# A nanobody against a putative pterin-4-alpha-carbinolamine dehydratase

The target is a putative pterin-4-alpha-carbinolamine dehydratase from Ulvibacterium.

Target sequence: MEKLSERTITERLEKFERWQYKDGAIEANFTFKDFREAFSMMTHIAFECEAHNHHPDWTNVYNSLKIRLNTHDAGGVTEKDFQLAHSIEEIIL

Starting nanobody, numbered sequentially along the chain: QVQLVESGGGLVQAGGSLRLSCTASGRPISDFNMAWFRQAPGKEREFLATVVKINGTPYYMDSVKGRFTISRDKGKNTVYLQMDSLKPEDTAVYYCTALENPLDMDFYWGQGTQVTVSS

Folding the sequences together gives this model.
């Protein structure tokens, strides 16, 4: 999978309002009702990541979840990252 | 640390039903978020359904929602996938998966069971 140019990333992000390009990754922050909801959503997302064979860098603090996506083998953001971002949004939103 | 063995696969006619079982050994299934995946030849693995350990809530992907039901029997240390209204596109190897902590993403996999749906 070939890494995308910054221009292409910026264009794709126009449709992903919750995500921004930051430090070589696309990143989003989500806030849930409580920890139980955050854990449940993380669990659902984790299985979808495994199905994609593509995994985020993520941080959970209580009801908050920060998700960062890039493709290490490509050295940047690829179409796999946007495909996973789309799937994540369908689970959460 | 946990071993997962799927069973219940086979040949079934379109519109029929099957129940898959996944029996765990070594550790109780209550330690894990349990899930079912499938993989058809030449396609990527597809996540189908999970039952989350923290609250016992099931989640389904749209492709199987309303037709498949995930459940568990802690006494038998077994997770089930009830598959109803089967279609030829449901033909795949079905895998049971366990995940203790989503932050670790350390997945345990069964060896799979074949389901074939004929028209």
């Amino acid at each position: 999978m070939e890494k995308l140019s910054e221009r292409t990333i910026t264009e794709r992000l126009e449709k992903f309002e919750r995500w921004q390009y930051k430090d070589g990754a696309i990143e989003a922050n989500f806030t849930f009702k409580d920890f139980r909801e955050a854990f449940s959503m993380m669990t659902h997302i984790a299985f979808e990541c495994e199905a994609h064979n593509h995994h985020p860098d993520w941080t959970n603090v209580y009801n908050s979840l920060k998700i960062r996506l890039n493709t290490h083998d490509a050295g940047g953001v690829t179409e796999k990252d946007f495909q996973l971002a789309h799937s994540i949004e369908e689970i959460i939103l | 640390q946990v071993q997962l063995v799927e069973s219940g696969g086979g040949l079934v006619q379109a519109g029929g039903s099957l129940r898959l079982s996944c029996t765990a050994s070594g550790r109780p299934i209550s330690d894990f978020n349990m899930a079912w995946f499938r993989q058809a030849p030449g396609k990527e693995r597809e996540f189908l359904a999970t039952v989350v350990k923290i609250n016992g809530t099931p989640y389904y992907m749209d492709s199987v929602k309303g037709r498949f039901t995930i459940s568990r029997d802690k006494g038998k240390n077994t997770v089930y996938l009830q598959m109803d209204s089967l279609k030829p596109e449901d033909t795949a190897v079905y895998y049971c998966t366990a995940l203790e902590n989503p932050l670790d993403m350390d997945f345990y996999w069964g060896q799979g069971t074949q389901v074939t749906v004929s028209s």

All structures and binding effects described here are computed rather than measured.

## The CDR loops and the target's helical face

Round 1 makes three changes to the nanobody, Val52Thr and Ile54Phe in CDR2 and Pro102Ile in CDR3, and predicted binding is greatly reduced. In the parent, meaning the best design so far, all three residues lie against target Phe39, and Pro102 also meets target Met42 and Thr43. The variant cannot be placed reliably. Reshaping so much of the surface around one aromatic ring may spoil the fit, but no single change can be blamed.

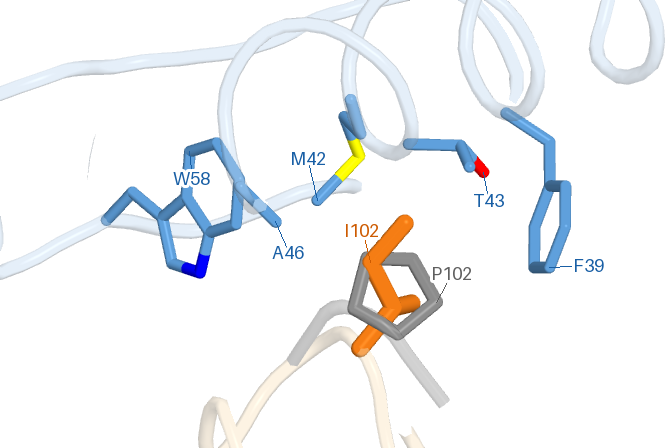
Pro102Ile, with the old side chain in gray, the new in orange, and target Phe39, Met42, Thr43, Ala46 and Trp58 in blue. Each close-up shows one of several predicted models, with close polar atoms joined by dashes; the description keeps to bonds found in a majority of the models.

Round 2 tries Asn101Asp in CDR3, and predicted binding is essentially unchanged. Neither the amide nor the carboxylate keeps a contact with the target, which probably explains why the added charge matters little. The parent stays.

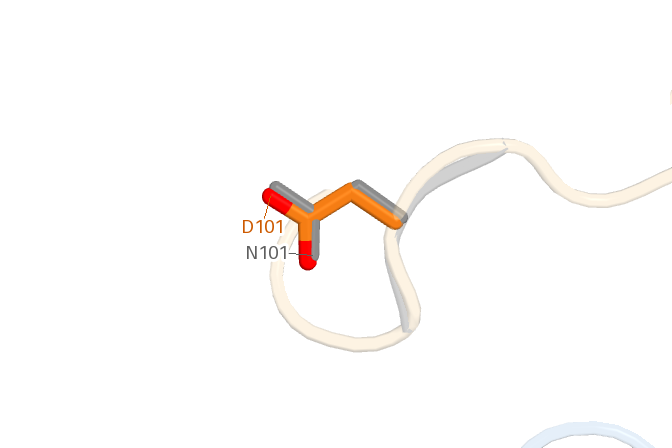
Asn101Asp, with no target residue near enough to draw.

In round 3, Phe107Trp in CDR3 gives a poorer predicted binder. Phe107 rests on target Ala46, Phe47 and Glu50, and tryptophan keeps these neighbors while adding a hydrogen bond to the glutamate. However, binder Thr97 loses target Phe47, and binder Met105 loses target Ala46 and Cys49. The larger ring seems to cost more in nearby packing than its hydrogen bond returns.

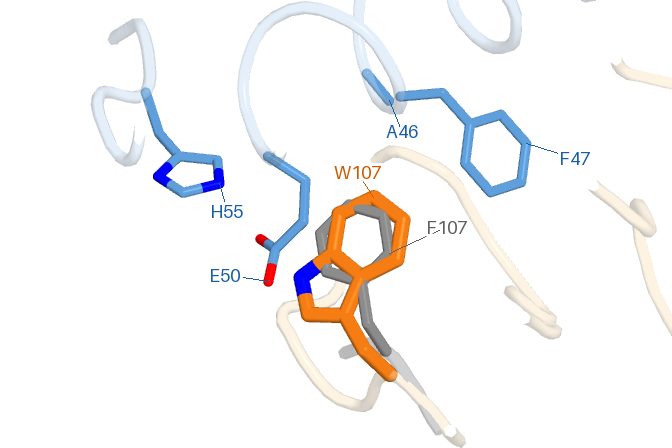
Phe107Trp beside target Ala46, Phe47, Glu50 and His55.

Round 4 combines Ile54Leu, Pro102Tyr and Phe107Tyr, with a strongly negative predicted effect. The parent's Ile54 touches target Phe35, Arg36 and Phe39, while its Pro102 and Phe107 sit further along the helical face. No dependable complex emerges. Tyrosine may be too large for the proline's place, though the accompanying changes leave that unproven.

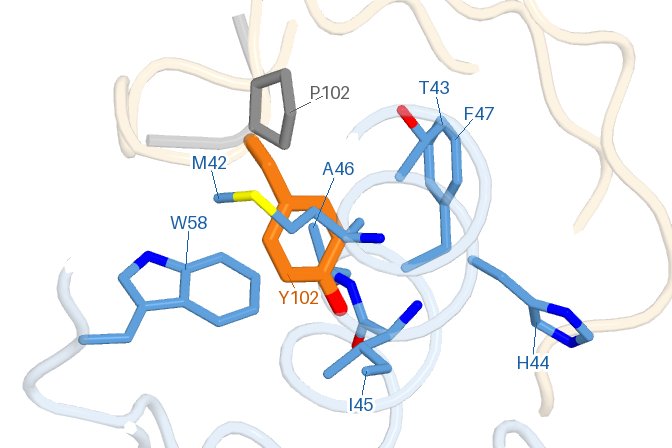
Pro102Tyr, overlaid on the parent's pose, with target residues including Met42, Thr43, Ala46 and Trp58.

Round 5 shortens a CDR3 side chain with Leu99Val, and predicted binding is reduced. Both residues reach target Phe47, but binder Met105 again parts from target Ala46 and Cys49. Leucine therefore appears to support the arrangement of the loop as well as touching the target itself.

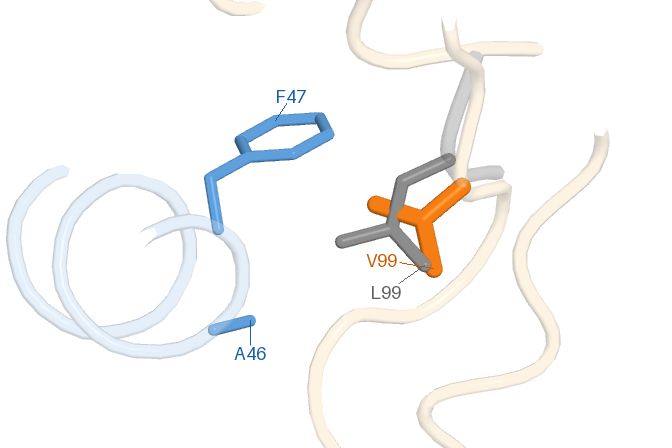
Leu99Val next to target Ala46 and Phe47.

## The patch at target Trp58 and the surroundings of target Phe47

Round 6 brings together Val52Ile in CDR2 with Thr97Val and Met105Phe in CDR3. Predicted binding is improved, and this design becomes the parent. Phe105 lies against target Ala46, His55, Pro56 and Trp58, as methionine did, though without reaching Cys49. A rigid aromatic side chain plausibly suits a patch lined with rings.

Ile52 keeps target Phe39 and Thr43 but leaves Ser40, and Val97 only grazes target Phe47. Framework Arg45 gains contact with target Ala51, while the backbone hydrogen bond between binder Ile54 and target Arg36 disappears. The credit belongs to the three changes together.

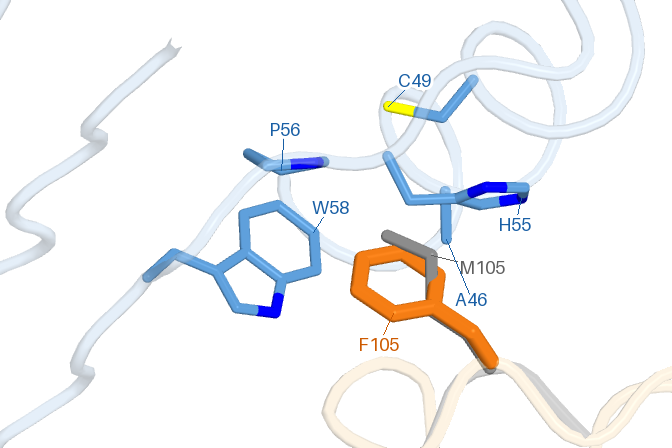
Met105Phe among target Ala46, Cys49, His55, Pro56 and Trp58.

Round 7 pairs Asn33Asp in CDR1 with Phe105Leu, and the predicted effect is negative. Asp33 retains target Thr43 and Phe47, adds Phe39 and forms a hydrogen bond to the threonine, whereas Leu105 falls short of target Pro56. The cost could come from placing a charge between aromatic rings, from covering the Trp58 patch less fully, or from both.

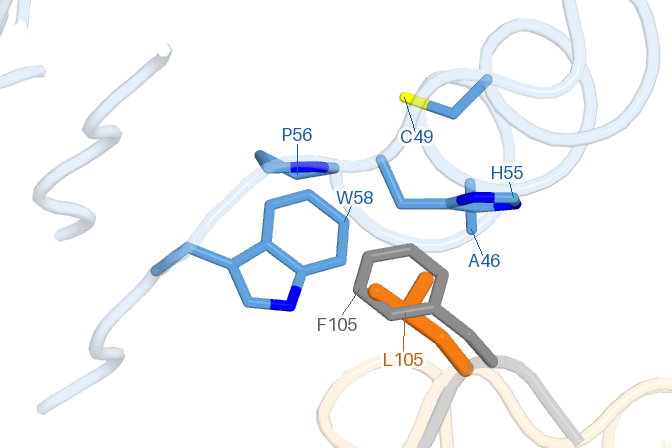
Phe105Leu with target Ala46, Cys49, His55, Pro56 and Trp58.

With Asn33Tyr and the CDR2 change Asn55Lys, round 8 yields a poorer predicted binder. Tyr33 gains target Phe39 as binder Ile52 loses it, and position 55 has no lasting contact before or after. In the framework, Arg45 loses its salt bridge to target Glu50, and the binder's own Phe47 leaves target His44. New CDR3 contacts, including a backbone hydrogen bond between Leu103 and target Trp58, apparently fail to compensate.

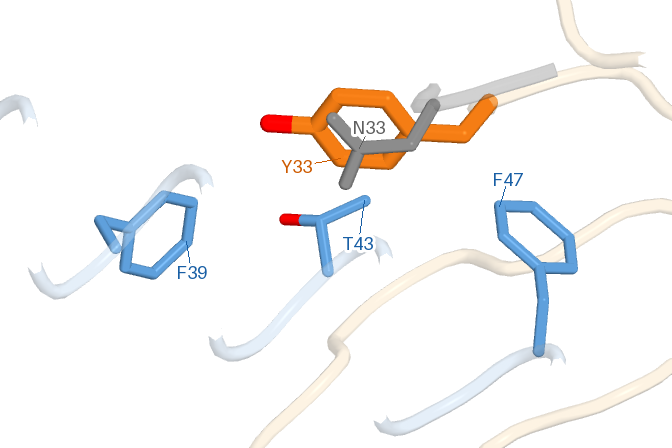
Asn33Tyr beside target Phe39, Thr43 and Phe47.

Round 9 introduces Met34Trp, Lys53Phe and Pro102Trp, one in each CDR, and predicted binding is sharply reduced. Position 34 merely brushes target Phe47 either way. Phe53 gives up the lysine's contact with target Phe39, Trp102 lacks the proline's contact with target Thr43, and binder Leu103 leaves target Met42. CDR2 regains hydrogen bonds to target Arg36 and Ser40, but these seem a poor exchange for close packing.

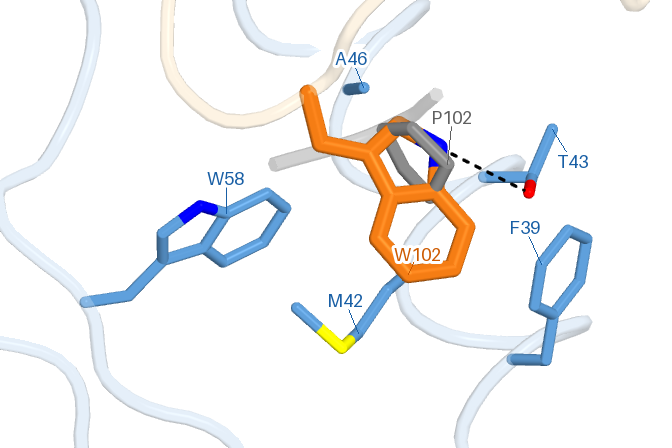
Pro102Trp with target Phe39, Met42, Thr43, Ala46 and Trp58.

Asn55Thr and Leu99Pro, in round 10, have a large negative predicted effect. In the parent, Asn55 has no stable partner and Leu99 leans on target Phe47; the variant's position is too uncertain to read. Proline shortens the side chain's reach and constrains the backbone, so a distorted CDR3 is a reasonable suspicion.

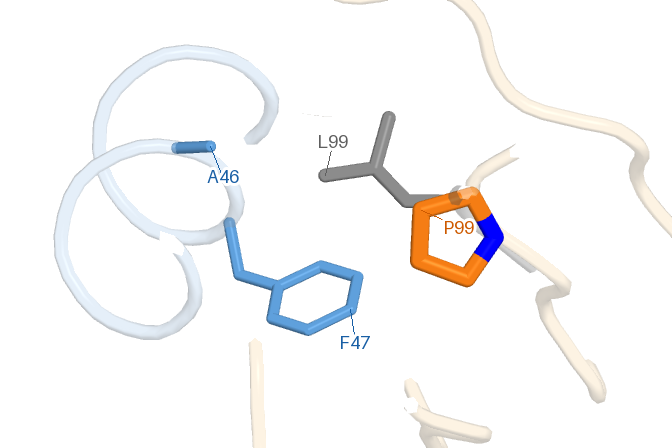
Leu99Pro near target Ala46 and Phe47.

Round 11 alters CDR1 with Asn33Leu and Ala35Met, producing a much poorer predicted binder. Both original residues touch target Phe47, and no trustworthy arrangement is found for their replacements. Binder side chains already surround that ring, so there may be no room for methionine where alanine sits.

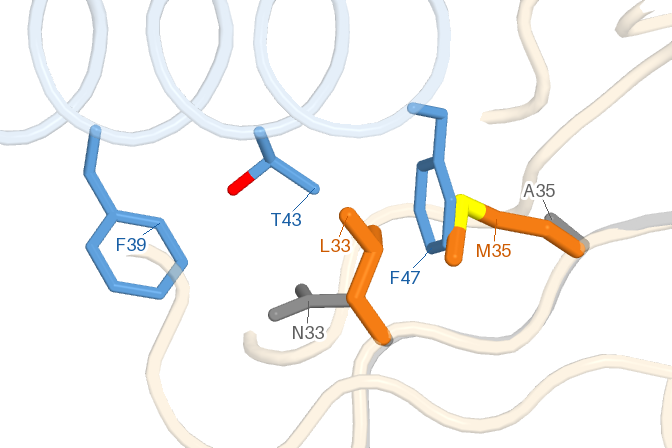
Asn33Leu and Ala35Met, overlaid on the parent's pose, with target Phe39, Thr43 and Phe47.

Round 12 tests Asn33Gln with Phe107Trp, and predicted binding is greatly reduced. Two neighbors of target Phe47 again grow at once, and again the complex cannot be modelled with confidence. Crowding would agree with round 3, although the glutamine's share is unknown.

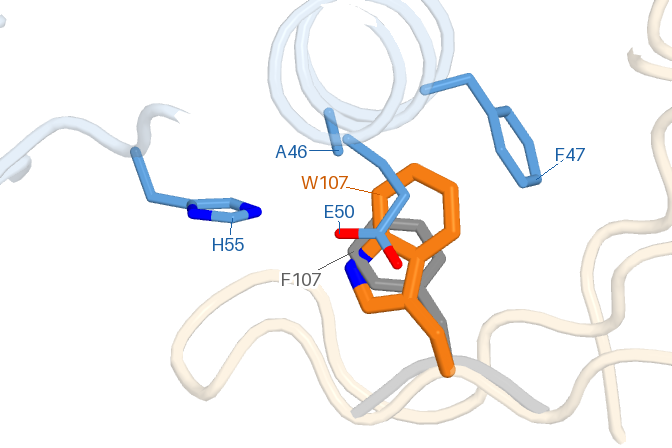
Phe107Trp, overlaid on the parent's pose, with target Ala46, Phe47, Glu50 and His55.

## The stretch from target Arg36 to His44

In round 13, Pro58Thr in CDR2 has a positive predicted effect and is carried forward. Neither residue holds a contact with the target, yet binder Ile52 now touches target Ser40, and binder Asn55 recovers its hydrogen bond to that serine. The benefit looks indirect: removing the proline may let CDR2 settle more closely against the helix.

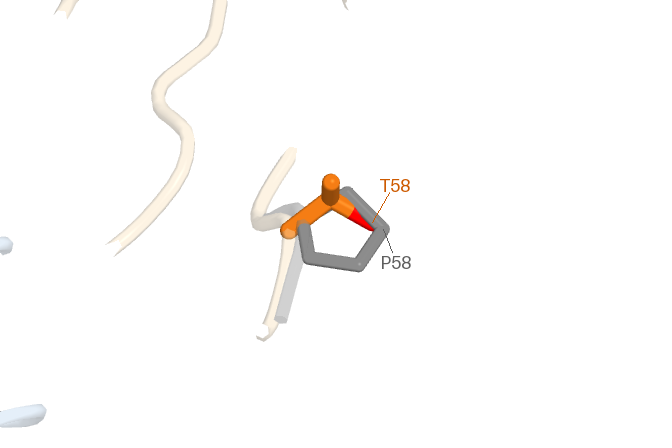
Pro58Thr, with no target residue close enough to show.

Round 14 combines Asn33Ser, Thr50Met and Leu99Ala, and predicted binding is reduced. Met50, in CDR2, extends from target Phe47 to Thr43 and His44. Ser33 loses target Phe39 and Thr43, keeping only the Phe47 ring, which Ala99 also still touches. CDR3 gains contacts with target Cys49 and Trp58, but binder Ile52 leaves target Thr43 and the hydrogen bond to target Ser40 is lost. One longer side chain seemingly cannot make up for two shorter ones.

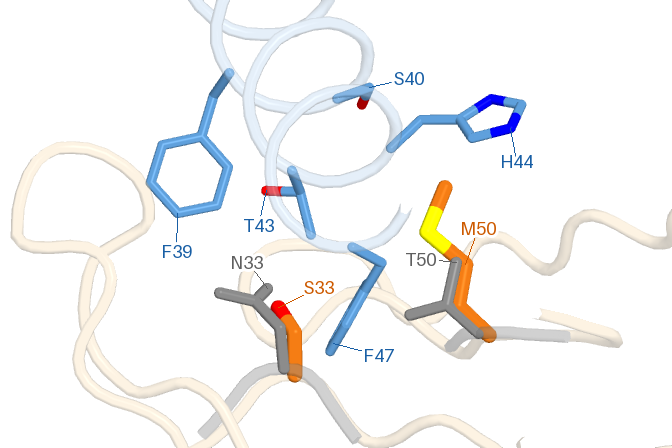
Asn33Ser and Thr50Met with target Phe39, Ser40, Thr43, His44 and Phe47.

Leu103Thr, in round 15, leaves predicted binding about the same and is not kept. Leucine at this CDR3 position rests against target Met42, whereas threonine only skims target Met42 and Trp58. The leucine's packing appears to contribute little in this parent.

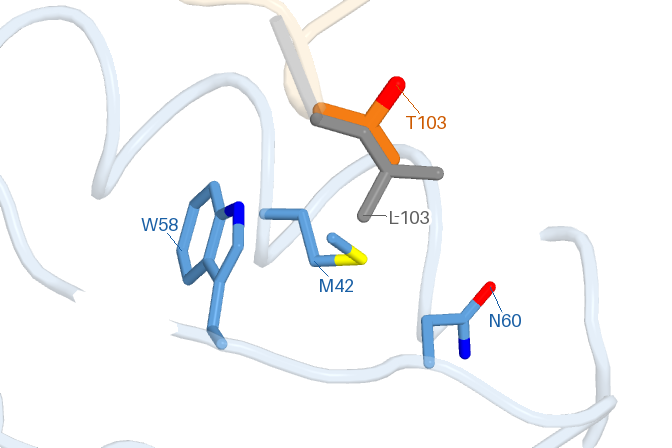
Leu103Thr near target Met42, Trp58 and Asn60.

Round 16 makes two CDR2 changes, Asn55Asp and Tyr59Ile. The result is a better predicted binder and the new parent. Asp55 trades the hydrogen bond to target Ser40 for packing and a salt bridge with target Arg36. Ile59 keeps target His44, but both it and Ile52 lose target Ser40. Framework Met61 now reaches target His44, and binder Leu103 adds target Trp58 and Asn60. Charge pairing and a closer approach around the histidine are both plausible causes, and this round does not separate them.

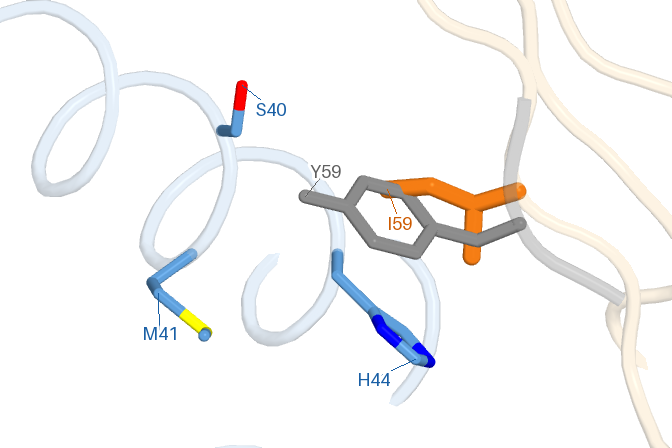
Tyr59Ile beside target Ser40, Met41 and His44.

## CDR3 around target Ala46

Round 17 tries Phe107Arg, and the predicted effect is strongly negative. The parent's ring covers target Ala46, Phe47 and Glu50, while the variant has no reliable placement. Arginine could in principle pair with the glutamate, but the site seems to depend on an aromatic surface that a flexible, charged side chain does not supply.

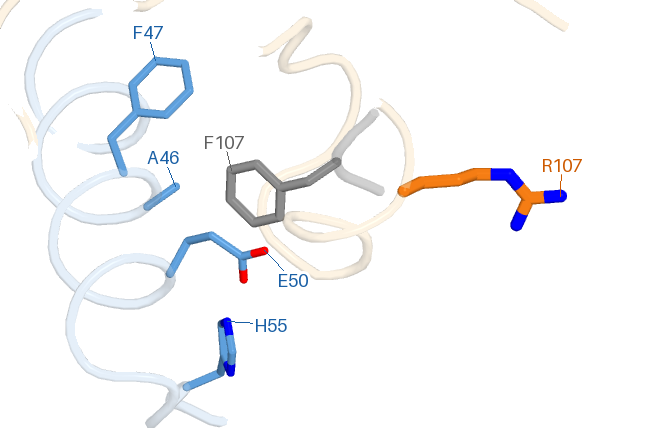
Phe107Arg, overlaid on the parent's pose, with target Ala46, Phe47, Glu50 and His55.

Round 18 tries Phe107Tyr, and predicted binding is practically unchanged. Tyrosine preserves the ring's contacts, reaches target His55 and forms a hydrogen bond to the backbone of target Ala46. That bond may only repay the cost of removing water from the hydroxyl. The parent keeps phenylalanine.

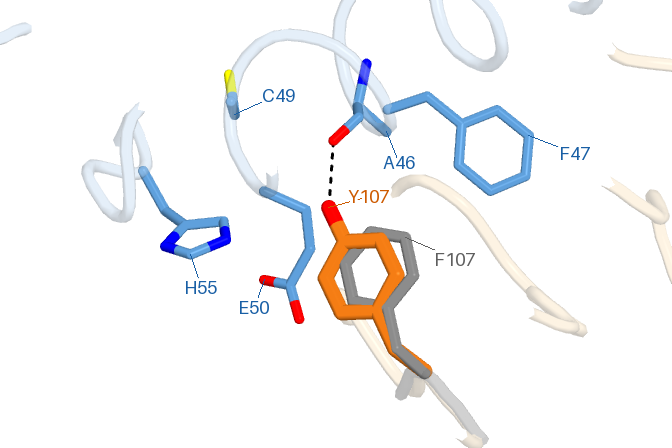
Phe107Tyr with target Ala46, Phe47, Cys49, Glu50 and His55.

In round 19, Asp55Glu and Pro102Ser give a poorer predicted binder. Glu55 maintains the salt bridge with target Arg36, but Ser102 loses target Phe39 and makes only glancing contact with target Met42, Thr43, Ala46 and Trp58. Although binder Ile52 regains target Ser40, binder Asn33, Ile54 and Leu103 lose target Phe39, Arg36 and Trp58, respectively. The missing proline ring is the likelier cause, though neither change is tested alone.

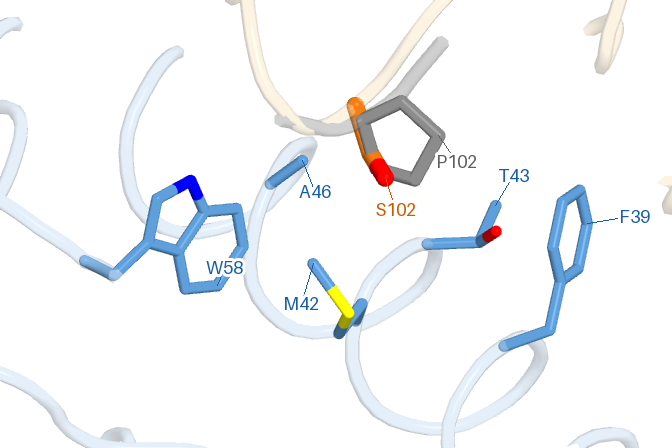
Pro102Ser with target Phe39, Met42, Thr43, Ala46 and Trp58.

## The whole interface

The best design is that of round 16, a far better predicted binder than the starting nanobody, with a confidently modelled interface. It carries Val52Ile, Asn55Asp, Pro58Thr, Tyr59Ile, Thr97Val and Met105Phe.

Final sequence: QVQLVESGGGLVQAGGSLRLSCTASGRPISDFNMAWFRQAPGKEREFLATVIKIDGTTIYMDSVKGRFTISRDKGKNTVYLQMDSLKPEDTAVYYCVALENPLDFDFYWGQGTQVTVSS

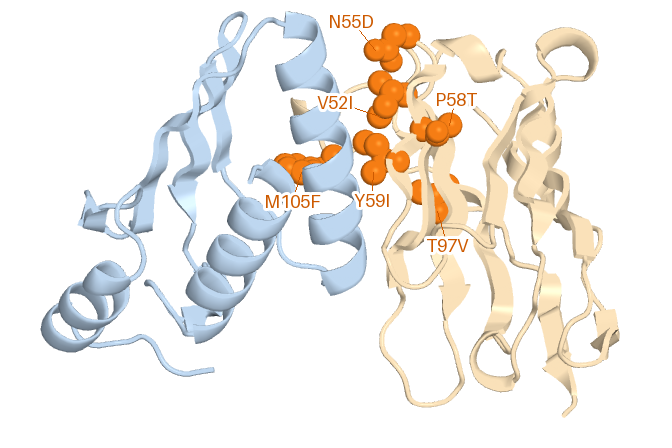
The final complex, with the target in pale blue, the binder in pale orange and the side chains that differ from the start as orange spheres.

The predictions favor a close, largely nonpolar fit along the target's helical face. Target Phe47 is central, enclosed by binder Asn33, Ala35, Phe37, Phe47, Thr50, Leu99 and Phe107. Leucine does better than valine at 99, and position 107 prefers a single aromatic ring, phenylalanine or tyrosine. Nearby, framework Arg45 and Trp109 provide polar partners for target Glu50, though neither is varied.

Around target Phe39 and Thr43, the favored design uses Ile52 and the compact Pro102, and it sets aromatic Phe105 against target His55, Pro56 and Trp58. In CDR2, an acidic residue at 55 faces target Arg36, isoleucine at 59 meets target His44, and threonine is preferred to proline at 58. Of the retained changes, only Pro58Thr is shown to help the prediction by itself.

The predictions argue against tryptophan or arginine at 107 and, more tentatively, against extra bulk elsewhere around target Phe47. Every variant replacing binder Asn33 or Pro102 fares worse, although always alongside other changes, whereas positions 101 and 103 tolerate the substitutions tried. Above all, they favor preserving the packing on the helix over adding a hydrogen bond at its expense.